# An antibody Fv interface with a TACK group transcription elongation factor

The target is a transcription elongation factor from the TACK group, or possibly one domain of it.

Target sequence: MCIVGRRRRKKIVKVYKPKIPKIFTCPVCGSKSLNITINRKDGNAYVKCANCKLEWSTNVKSYEETIDIYHKLFDEYIDRLE

Starting Fv, with heavy (HC) and light (LC) chains each numbered sequentially: VH: EVKLLESGGGLVQPGGSQKLSCAASGFTVNSYTMSWVRQAPGKGLEWIGEISVINGKTNYTPSLKDKFIISRDNAKNTLYLQMSKVRSEDTALYYCARSDALGLDYWGQGTTLTVSS VL: DIVMTQAAFSNPVTLGTSASISCRSSKSLFKPYHVVQLYWYLQKPGQSPQLLIYQVSRRLSGVPDRFSSSGSGTDFTLRISRVEAEDVGVYYCAQDTYYPLTFGGGTKLEIK

All structures and changes in binding described here are computational predictions, and none has been checked by experiment.

## The first CDR loops and the contact with target Lys53

Trial 1 combines HC p.Tyr32Lys with LC p.Val35Pro and comes out far behind the starting design in the prediction. In that design, the first incumbent, HC Tyr32 in CDR-H1 rests against target Trp56 and Tyr77. LC Val35 in CDR-L1 touches target Cys52 and forms a main-chain hydrogen bond with target Asn51. The variant cannot be placed reliably on the target. Lysine removes an aromatic face and proline lacks a backbone NH, so either could be responsible.

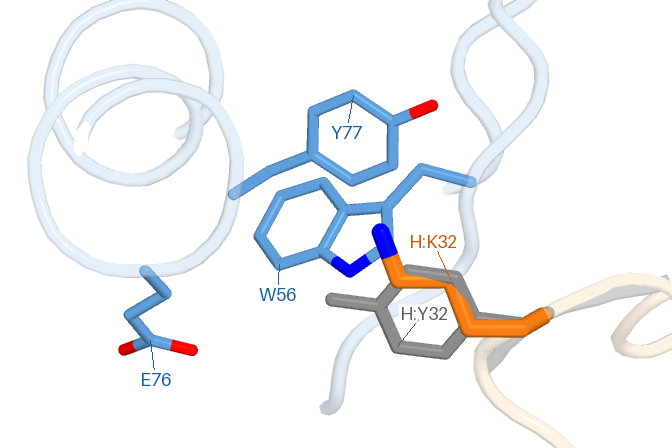
HC p.Tyr32Lys laid onto the earlier pose, with the old side chain in gray, the new one in orange and target Trp56, Glu76 and Tyr77 in blue. Dashes in these pictures mark polar contacts in a single prediction; the description keeps to bonds found in a majority of the models.

Trial 2 makes HC p.Tyr32Ala alone, and predicted binding is weaker. Alanine keeps no lasting contact with the target, and neighbouring HC Ser31 loses a hydrogen bond to the backbone of target Ser57. The tyrosine ring therefore seems both to cover target Trp56 and Tyr77 and to steady its own loop.

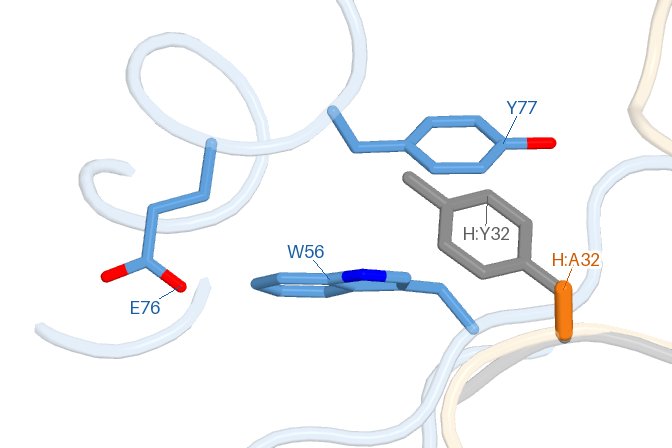
HC p.Tyr32Ala beside target Trp56, Glu76 and Tyr77.

In trial 3, HC p.Tyr32Phe together with LC p.Asp96Lys is expected to reduce affinity greatly. No dependable pose emerges. Phenylalanine preserves the ring, whereas the CDR-L3 mutation reverses a charge: LC Asp96 lies against target Lys53, forming a salt bridge and a hydrogen bond involving the backbone. Repulsion between two lysines is the likelier cause, although the missing tyrosine hydroxyl cannot be excluded.

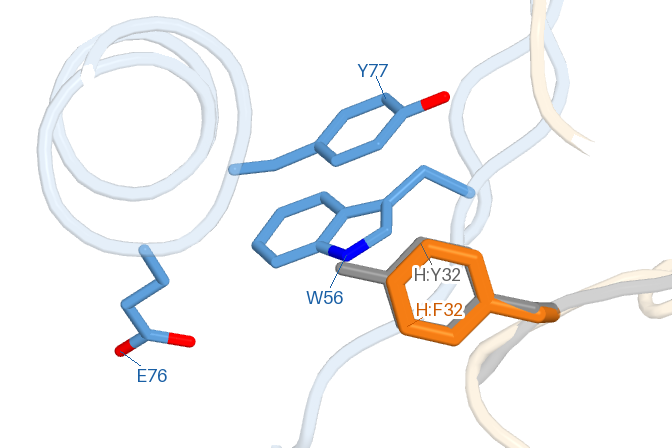
HC p.Tyr32Phe with target Trp56, Glu76 and Tyr77.

With LC p.Gln37Glu in trial 4, the modelled interaction gets much weaker. LC Gln37, in CDR-L1, also lies against target Lys53, so an acid might seem a natural fit, yet the complex no longer takes a convincing shape. The contacts do not explain this. One possibility is that the lysine is already paired with LC Asp96, leaving a second carboxylate poorly compensated.

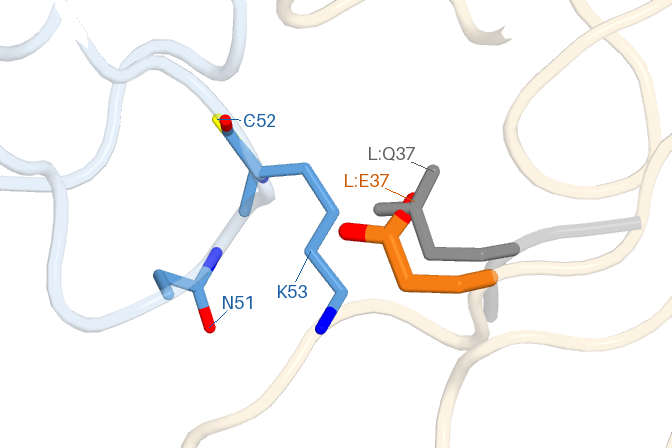
LC p.Gln37Glu near target Asn51, Cys52 and Lys53.

## CDR-H3 at target Val28, Leu54 and Tyr77

Trial 5 introduces HC p.Ala101Glu, and predicted binding is far weaker. In the incumbent, HC Ala101 nestles among target Val28, Leu54 and Tyr77 and makes a hydrogen bond to Tyr77 through its backbone. The glutamate variant has no well-defined pose, plausibly because a longer, charged side chain is hard to bury among these largely nonpolar groups.

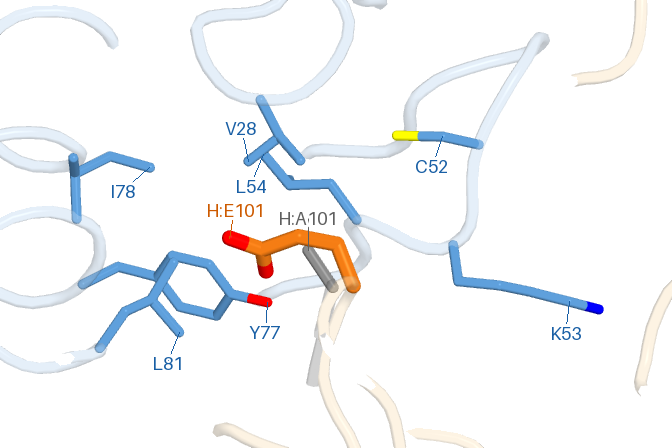
HC p.Ala101Glu laid onto the earlier pose, among target residues including Val28, Leu54 and Tyr77.

HC p.Ala101Phe, in trial 6, comes out far behind in the prediction as well. The model again fails to settle on a binding mode. Phenylalanine matches the hydrophobic character of the site, which suggests that there is too little room for a ring where the methyl group sat.

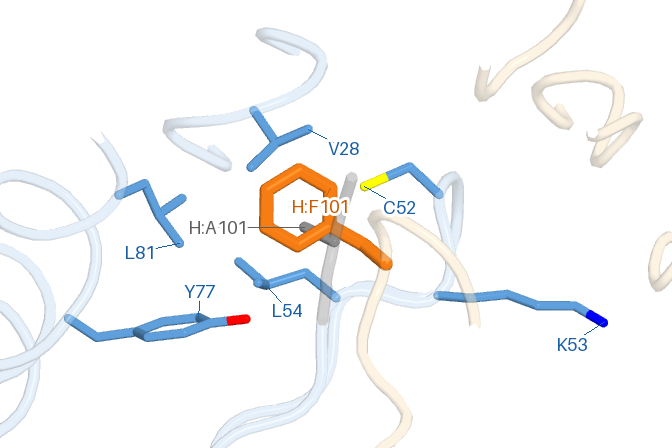
HC p.Ala101Phe with target Val28, Leu54, Tyr77 and their neighbours.

## The heavy chain along the target Glu55 strand

Trial 7 pairs HC p.Thr33Ile with HC p.Ser52Ile and is expected to reduce affinity sharply. HC Thr33 in CDR-H1 donates a hydrogen bond to target Glu55, which HC Ser52 in CDR-H2 only grazes. With both hydroxyls gone, the Fv is not docked with any certainty. The isoleucines probably leave the carboxylate short of polar partners, but their separate effects are unknown.

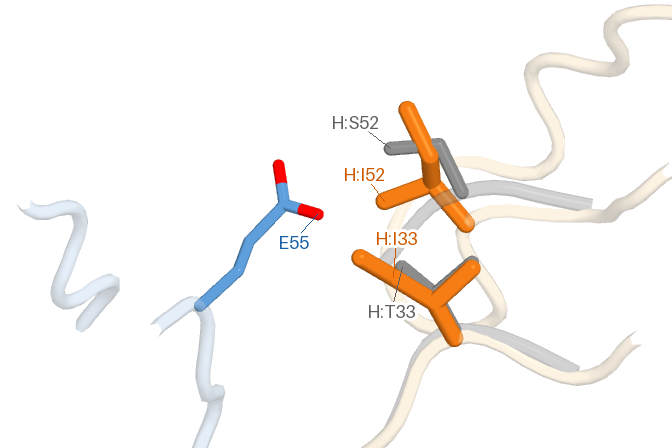
HC p.Thr33Ile and HC p.Ser52Ile laid onto the earlier pose beside target Glu55.

After HC p.Ile54Phe in trial 8, predicted binding is essentially unchanged. HC Ile54 in CDR-H2 leans on target Tyr46 and Glu55, and phenylalanine keeps both contacts while also reaching target Lys48. The position evidently has room for a ring, but the wider contact brings no clear benefit, and the incumbent keeps isoleucine.

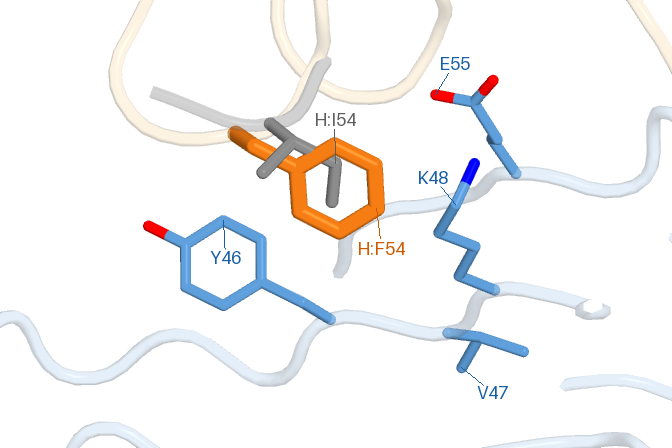
HC p.Ile54Phe against target Tyr46, Val47, Lys48 and Glu55.

Trial 9 joins HC p.Ser52Asn to LC p.Asp96Leu, and the modelled interaction gets far weaker. No trustworthy pose remains. Leucine cannot replace the salt bridge from LC Asp96 to target Lys53, and asparagine adds bulk near target Glu55. As in trial 3, the result is consistent with a need for the aspartate without isolating it.

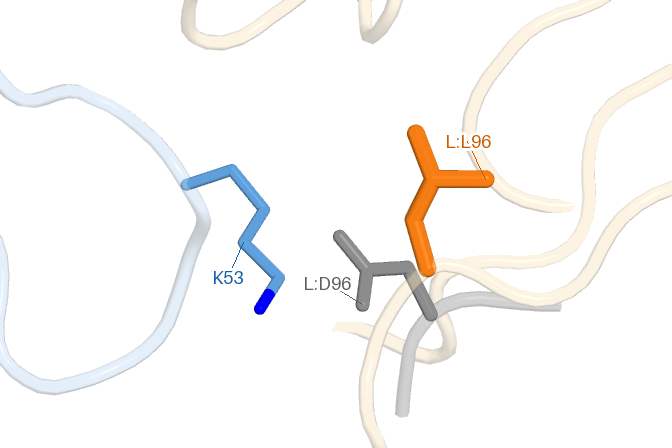
LC p.Asp96Leu laid onto the earlier pose next to target Lys53.

For HC p.Val53Asn in trial 10, predicted binding is much weaker. HC Val53 in CDR-H2 lies across target Glu55, Trp56 and Ser57, and the asparagine variant has no credible placement. This stretch of strand appears to prefer a compact nonpolar cover to an amide, which must shed water and find hydrogen-bond partners.

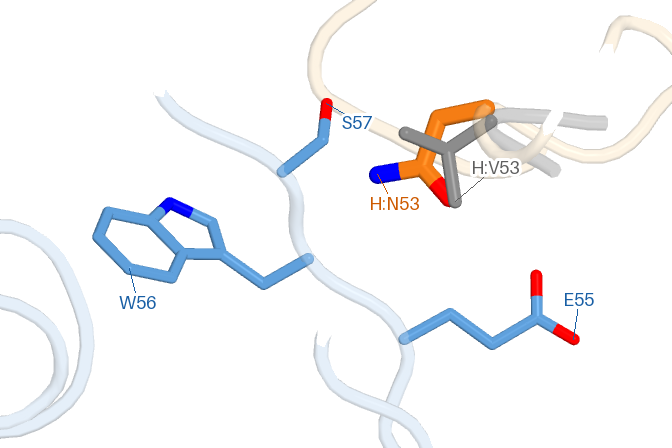
HC p.Val53Asn over target Glu55, Trp56 and Ser57.

## CDR-H3 and CDR-L2 around the target's C-terminal helix

Trial 11 makes HC p.Ala101Ser, which is expected to reduce affinity severely. Serine adds only a hydroxyl to the methyl that sits among target Val28, Leu54 and Tyr77, yet the pose becomes uncertain. Taken with the glutamate and phenylalanine variants, this suggests that the site needs a side chain that is both small and nonpolar.

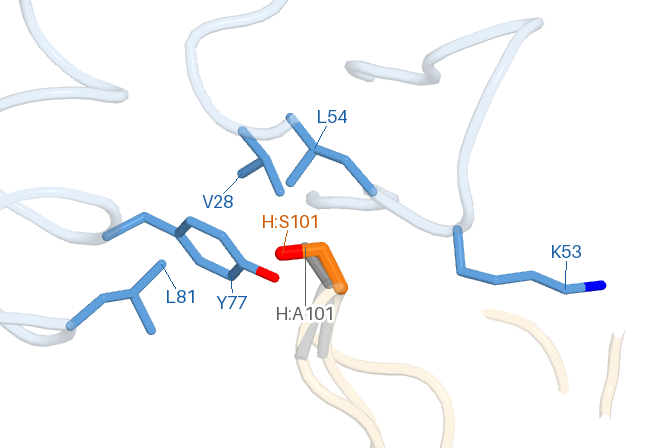
HC p.Ala101Ser near target Val28, Lys53, Leu54, Tyr77 and Leu81.

Trial 12 combines LC p.Lys31Arg with LC p.Ser61Lys and comes out ahead in the prediction. Neither residue at LC position 31, in CDR-L1, holds a steady contact with the target. In CDR-L2, LC Ser61 rests only on target Glu82, whereas lysine extends along target Asp79, Arg80 and Glu82 and hydrogen-bonds to the Asp79 backbone. A long cationic side chain should suit this acidic helix end, making it the more plausible contributor, though the mutations are not tested separately.

The heavy-chain contacts also shift. HC Tyr32 exchanges its packing on target Tyr77 for a hydrogen bond to target Glu76. HC Asp100 leaves target Leu81 and gains a hydrogen bond to target Tyr77, while HC Ala101 loses its own bond to that tyrosine. HC Arg98 comes close to the like charge of target Arg80. Both mutations are carried forward in the new incumbent.

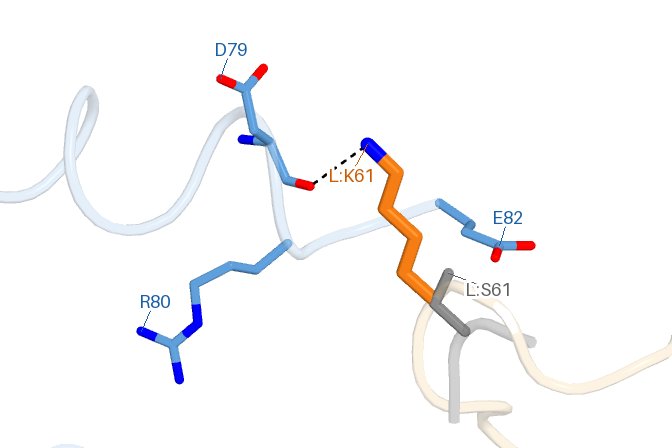
LC p.Ser61Lys alongside target Asp79, Arg80 and Glu82.

In trial 13, HC p.Ala101Leu with LC p.Arg58Val makes the modelled interaction much weaker. In the incumbent, HC Ala101 touches target Val28 and Leu54, and LC Arg58 in CDR-L2 hydrogen-bonds to the Val28 backbone. The variant yields no reliable complex. Leucine may overfill the alanine's site, and valine has no side-chain donor to replace the arginine's, so both could contribute.

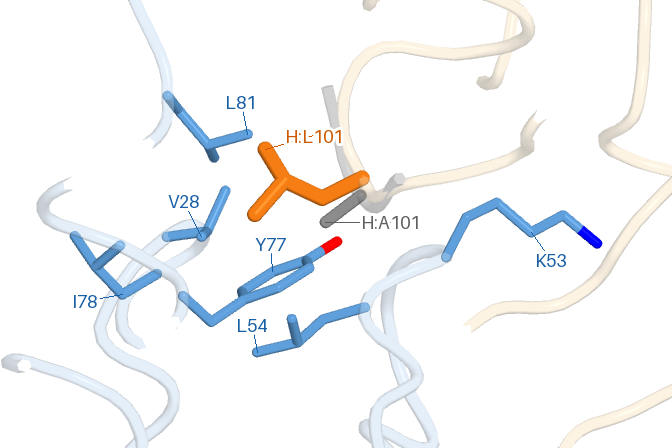
HC p.Ala101Leu among target residues including Val28, Leu54 and Tyr77.

HC p.Leu102Phe, in trial 14, is expected to enhance affinity. Leucine and phenylalanine at this CDR-H3 position contact the same target residues: Val28, Tyr77, Arg80 and Leu81. The gain presumably comes from a closer fit, with the broad ring covering more of the nonpolar patch and the arginine side chain. This variant becomes the incumbent.

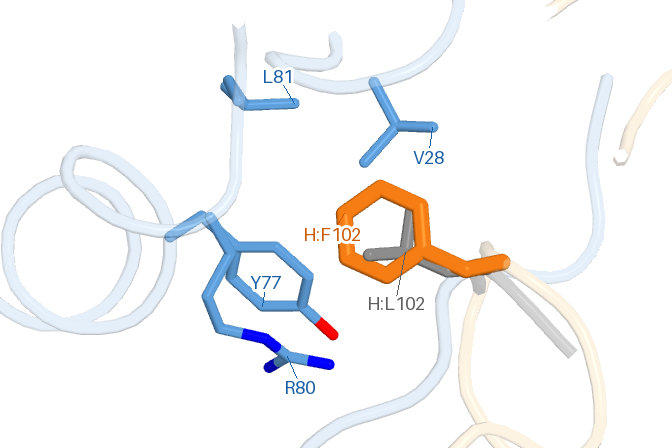
HC p.Leu102Phe against target Val28, Tyr77, Arg80 and Leu81.

Trial 15 introduces HC p.Asp100Asn, and predicted binding is far weaker. In the incumbent, this CDR-H3 aspartate forms a salt bridge with target Arg80, and both packs against and hydrogen-bonds to target Tyr77. Asparagine rests on Tyr77 and Leu81 but makes neither polar interaction. HC Tyr32 also trades its bond to target Glu76 for packing on Tyr77, and new backbone hydrogen bonds from HC Ala101 to target Tyr77 and LC His34 to target Asn51 do not compensate. Since the two side chains are nearly the same size, the negative charge is probably what matters.

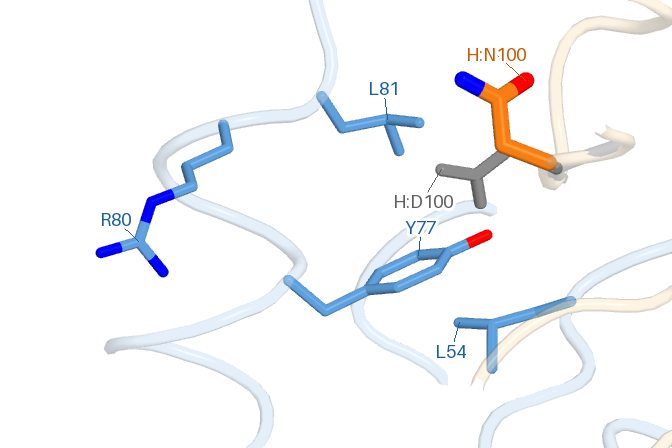
HC p.Asp100Asn with target Leu54, Tyr77, Arg80 and Leu81.

Trial 16, which pairs HC p.Asp100Ser with the reversion LC p.Lys61Ser, comes out behind in the prediction. HC Ser100 still touches target Tyr77, but without the hydrogen bond or the salt bridge to target Arg80. LC Ser61 gives up the bond to target Asp79 and merely brushes target Leu81 and Glu82. A salt bridge from HC Asp105 to target Arg80 disappears too, as does the bond from HC Tyr32 to target Glu76. The loss fits a role for charge pairing along the helix, although the contacts do not reveal why it is milder than with asparagine alone.

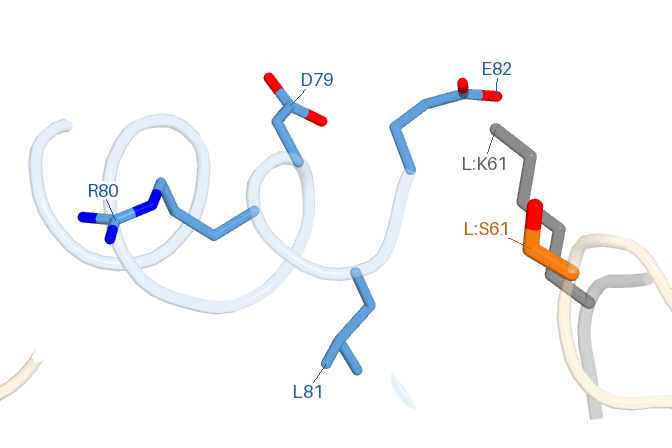
LC p.Lys61Ser near target Asp79, Arg80, Leu81 and Glu82.

## CDR-H3 and CDR-L2 at the target Val28 loop

Trial 17 repeats HC p.Ala101Glu on the present incumbent, and the modelled interaction gets far weaker. As before, no definite pose is found. The mutations acquired since trial 5 do not appear to have made the space beside target Val28 and Leu54 any more hospitable to a carboxylate.

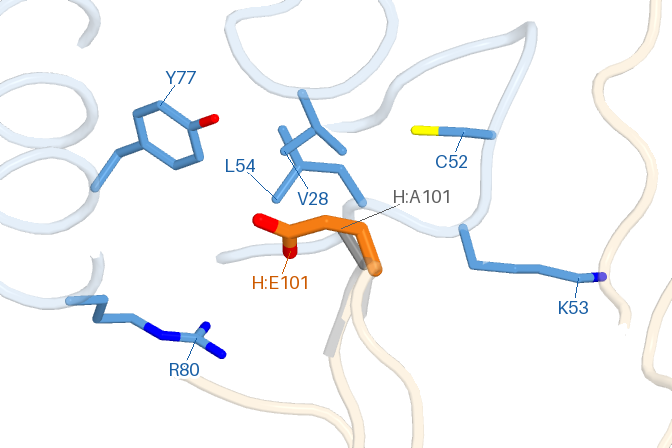
HC p.Ala101Glu near target residues including Val28, Leu54, Tyr77 and Arg80.

In trial 18, LC p.Arg58Pro is expected to reduce affinity greatly. The hydrogen bond from LC Arg58 to the target Val28 backbone is lost, and proline makes no stable contact in its place. LC Lys61 also stops packing against target Asp79, so proline may distort CDR-L2 as well as remove a donor.

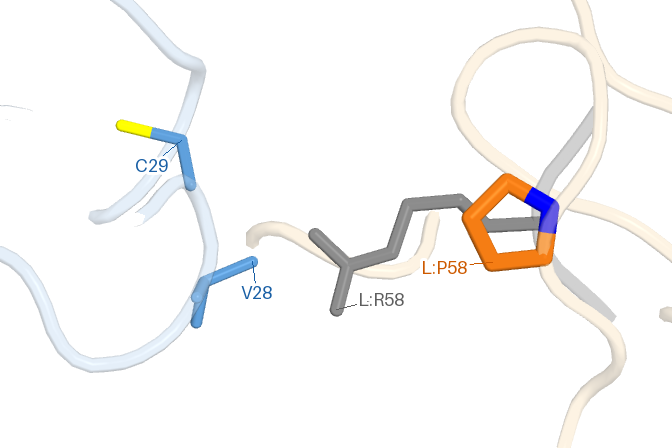
LC p.Arg58Pro beside target Val28 and Cys29.

## What the target asks of a binder

The best design is the incumbent from trial 14, carrying HC p.Leu102Phe, LC p.Lys31Arg and LC p.Ser61Lys. Its interface is modelled with confidence, and its predicted binding is far stronger than that of the starting design.

Final sequence: VH: EVKLLESGGGLVQPGGSQKLSCAASGFTVNSYTMSWVRQAPGKGLEWIGEISVINGKTNYTPSLKDKFIISRDNAKNTLYLQMSKVRSEDTALYYCARSDAFGLDYWGQGTTLTVSS VL: DIVMTQAAFSNPVTLGTSASISCRSSKSLFRPYHVVQLYWYLQKPGQSPQLLIYQVSRRLKGVPDRFSSSGSGTDFTLRISRVEAEDVGVYYCAQDTYYPLTFGGGTKLEIK

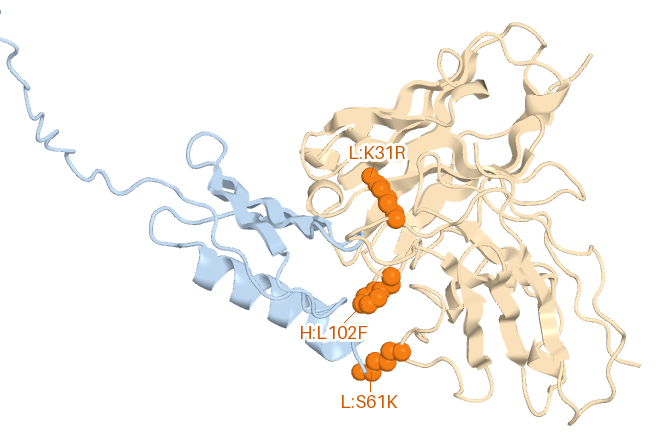
The whole final complex, with the target in pale blue, the binder in pale orange and the side chains that differ from the start as orange spheres.

The predictions favor a closely fitted nonpolar centre in CDR-H3. HC position 101 does best as alanine against target Val28 and Leu54, while position 102 benefits from phenylalanine over target Val28, Tyr77, Arg80 and Leu81. Along the target's Glu55 to Ser57 strand, they favor a compact hydrophobic side chain at HC position 53 and the ring of HC Tyr32 on Trp56. HC position 54 accepts isoleucine or phenylalanine.

Around this centre, the predictions favor matched polar groups: an acid at HC position 100 for target Arg80, arginine at LC position 58 for the target Val28 backbone, and neutral glutamine at LC position 37 beside target Lys53. Evidence from paired mutations, and therefore less certain, supports lysine at LC position 61 by target Asp79, aspartate at LC position 96 for target Lys53, hydroxyls near target Glu55, and valine at LC position 35 with its backbone bond to target Asn51.

The changes to avoid, according to the predictions, are added bulk or polarity at HC Ala101, an amide at HC positions 53 or 100, truncation of HC Tyr32, an acid at LC position 37, and proline at LC position 58.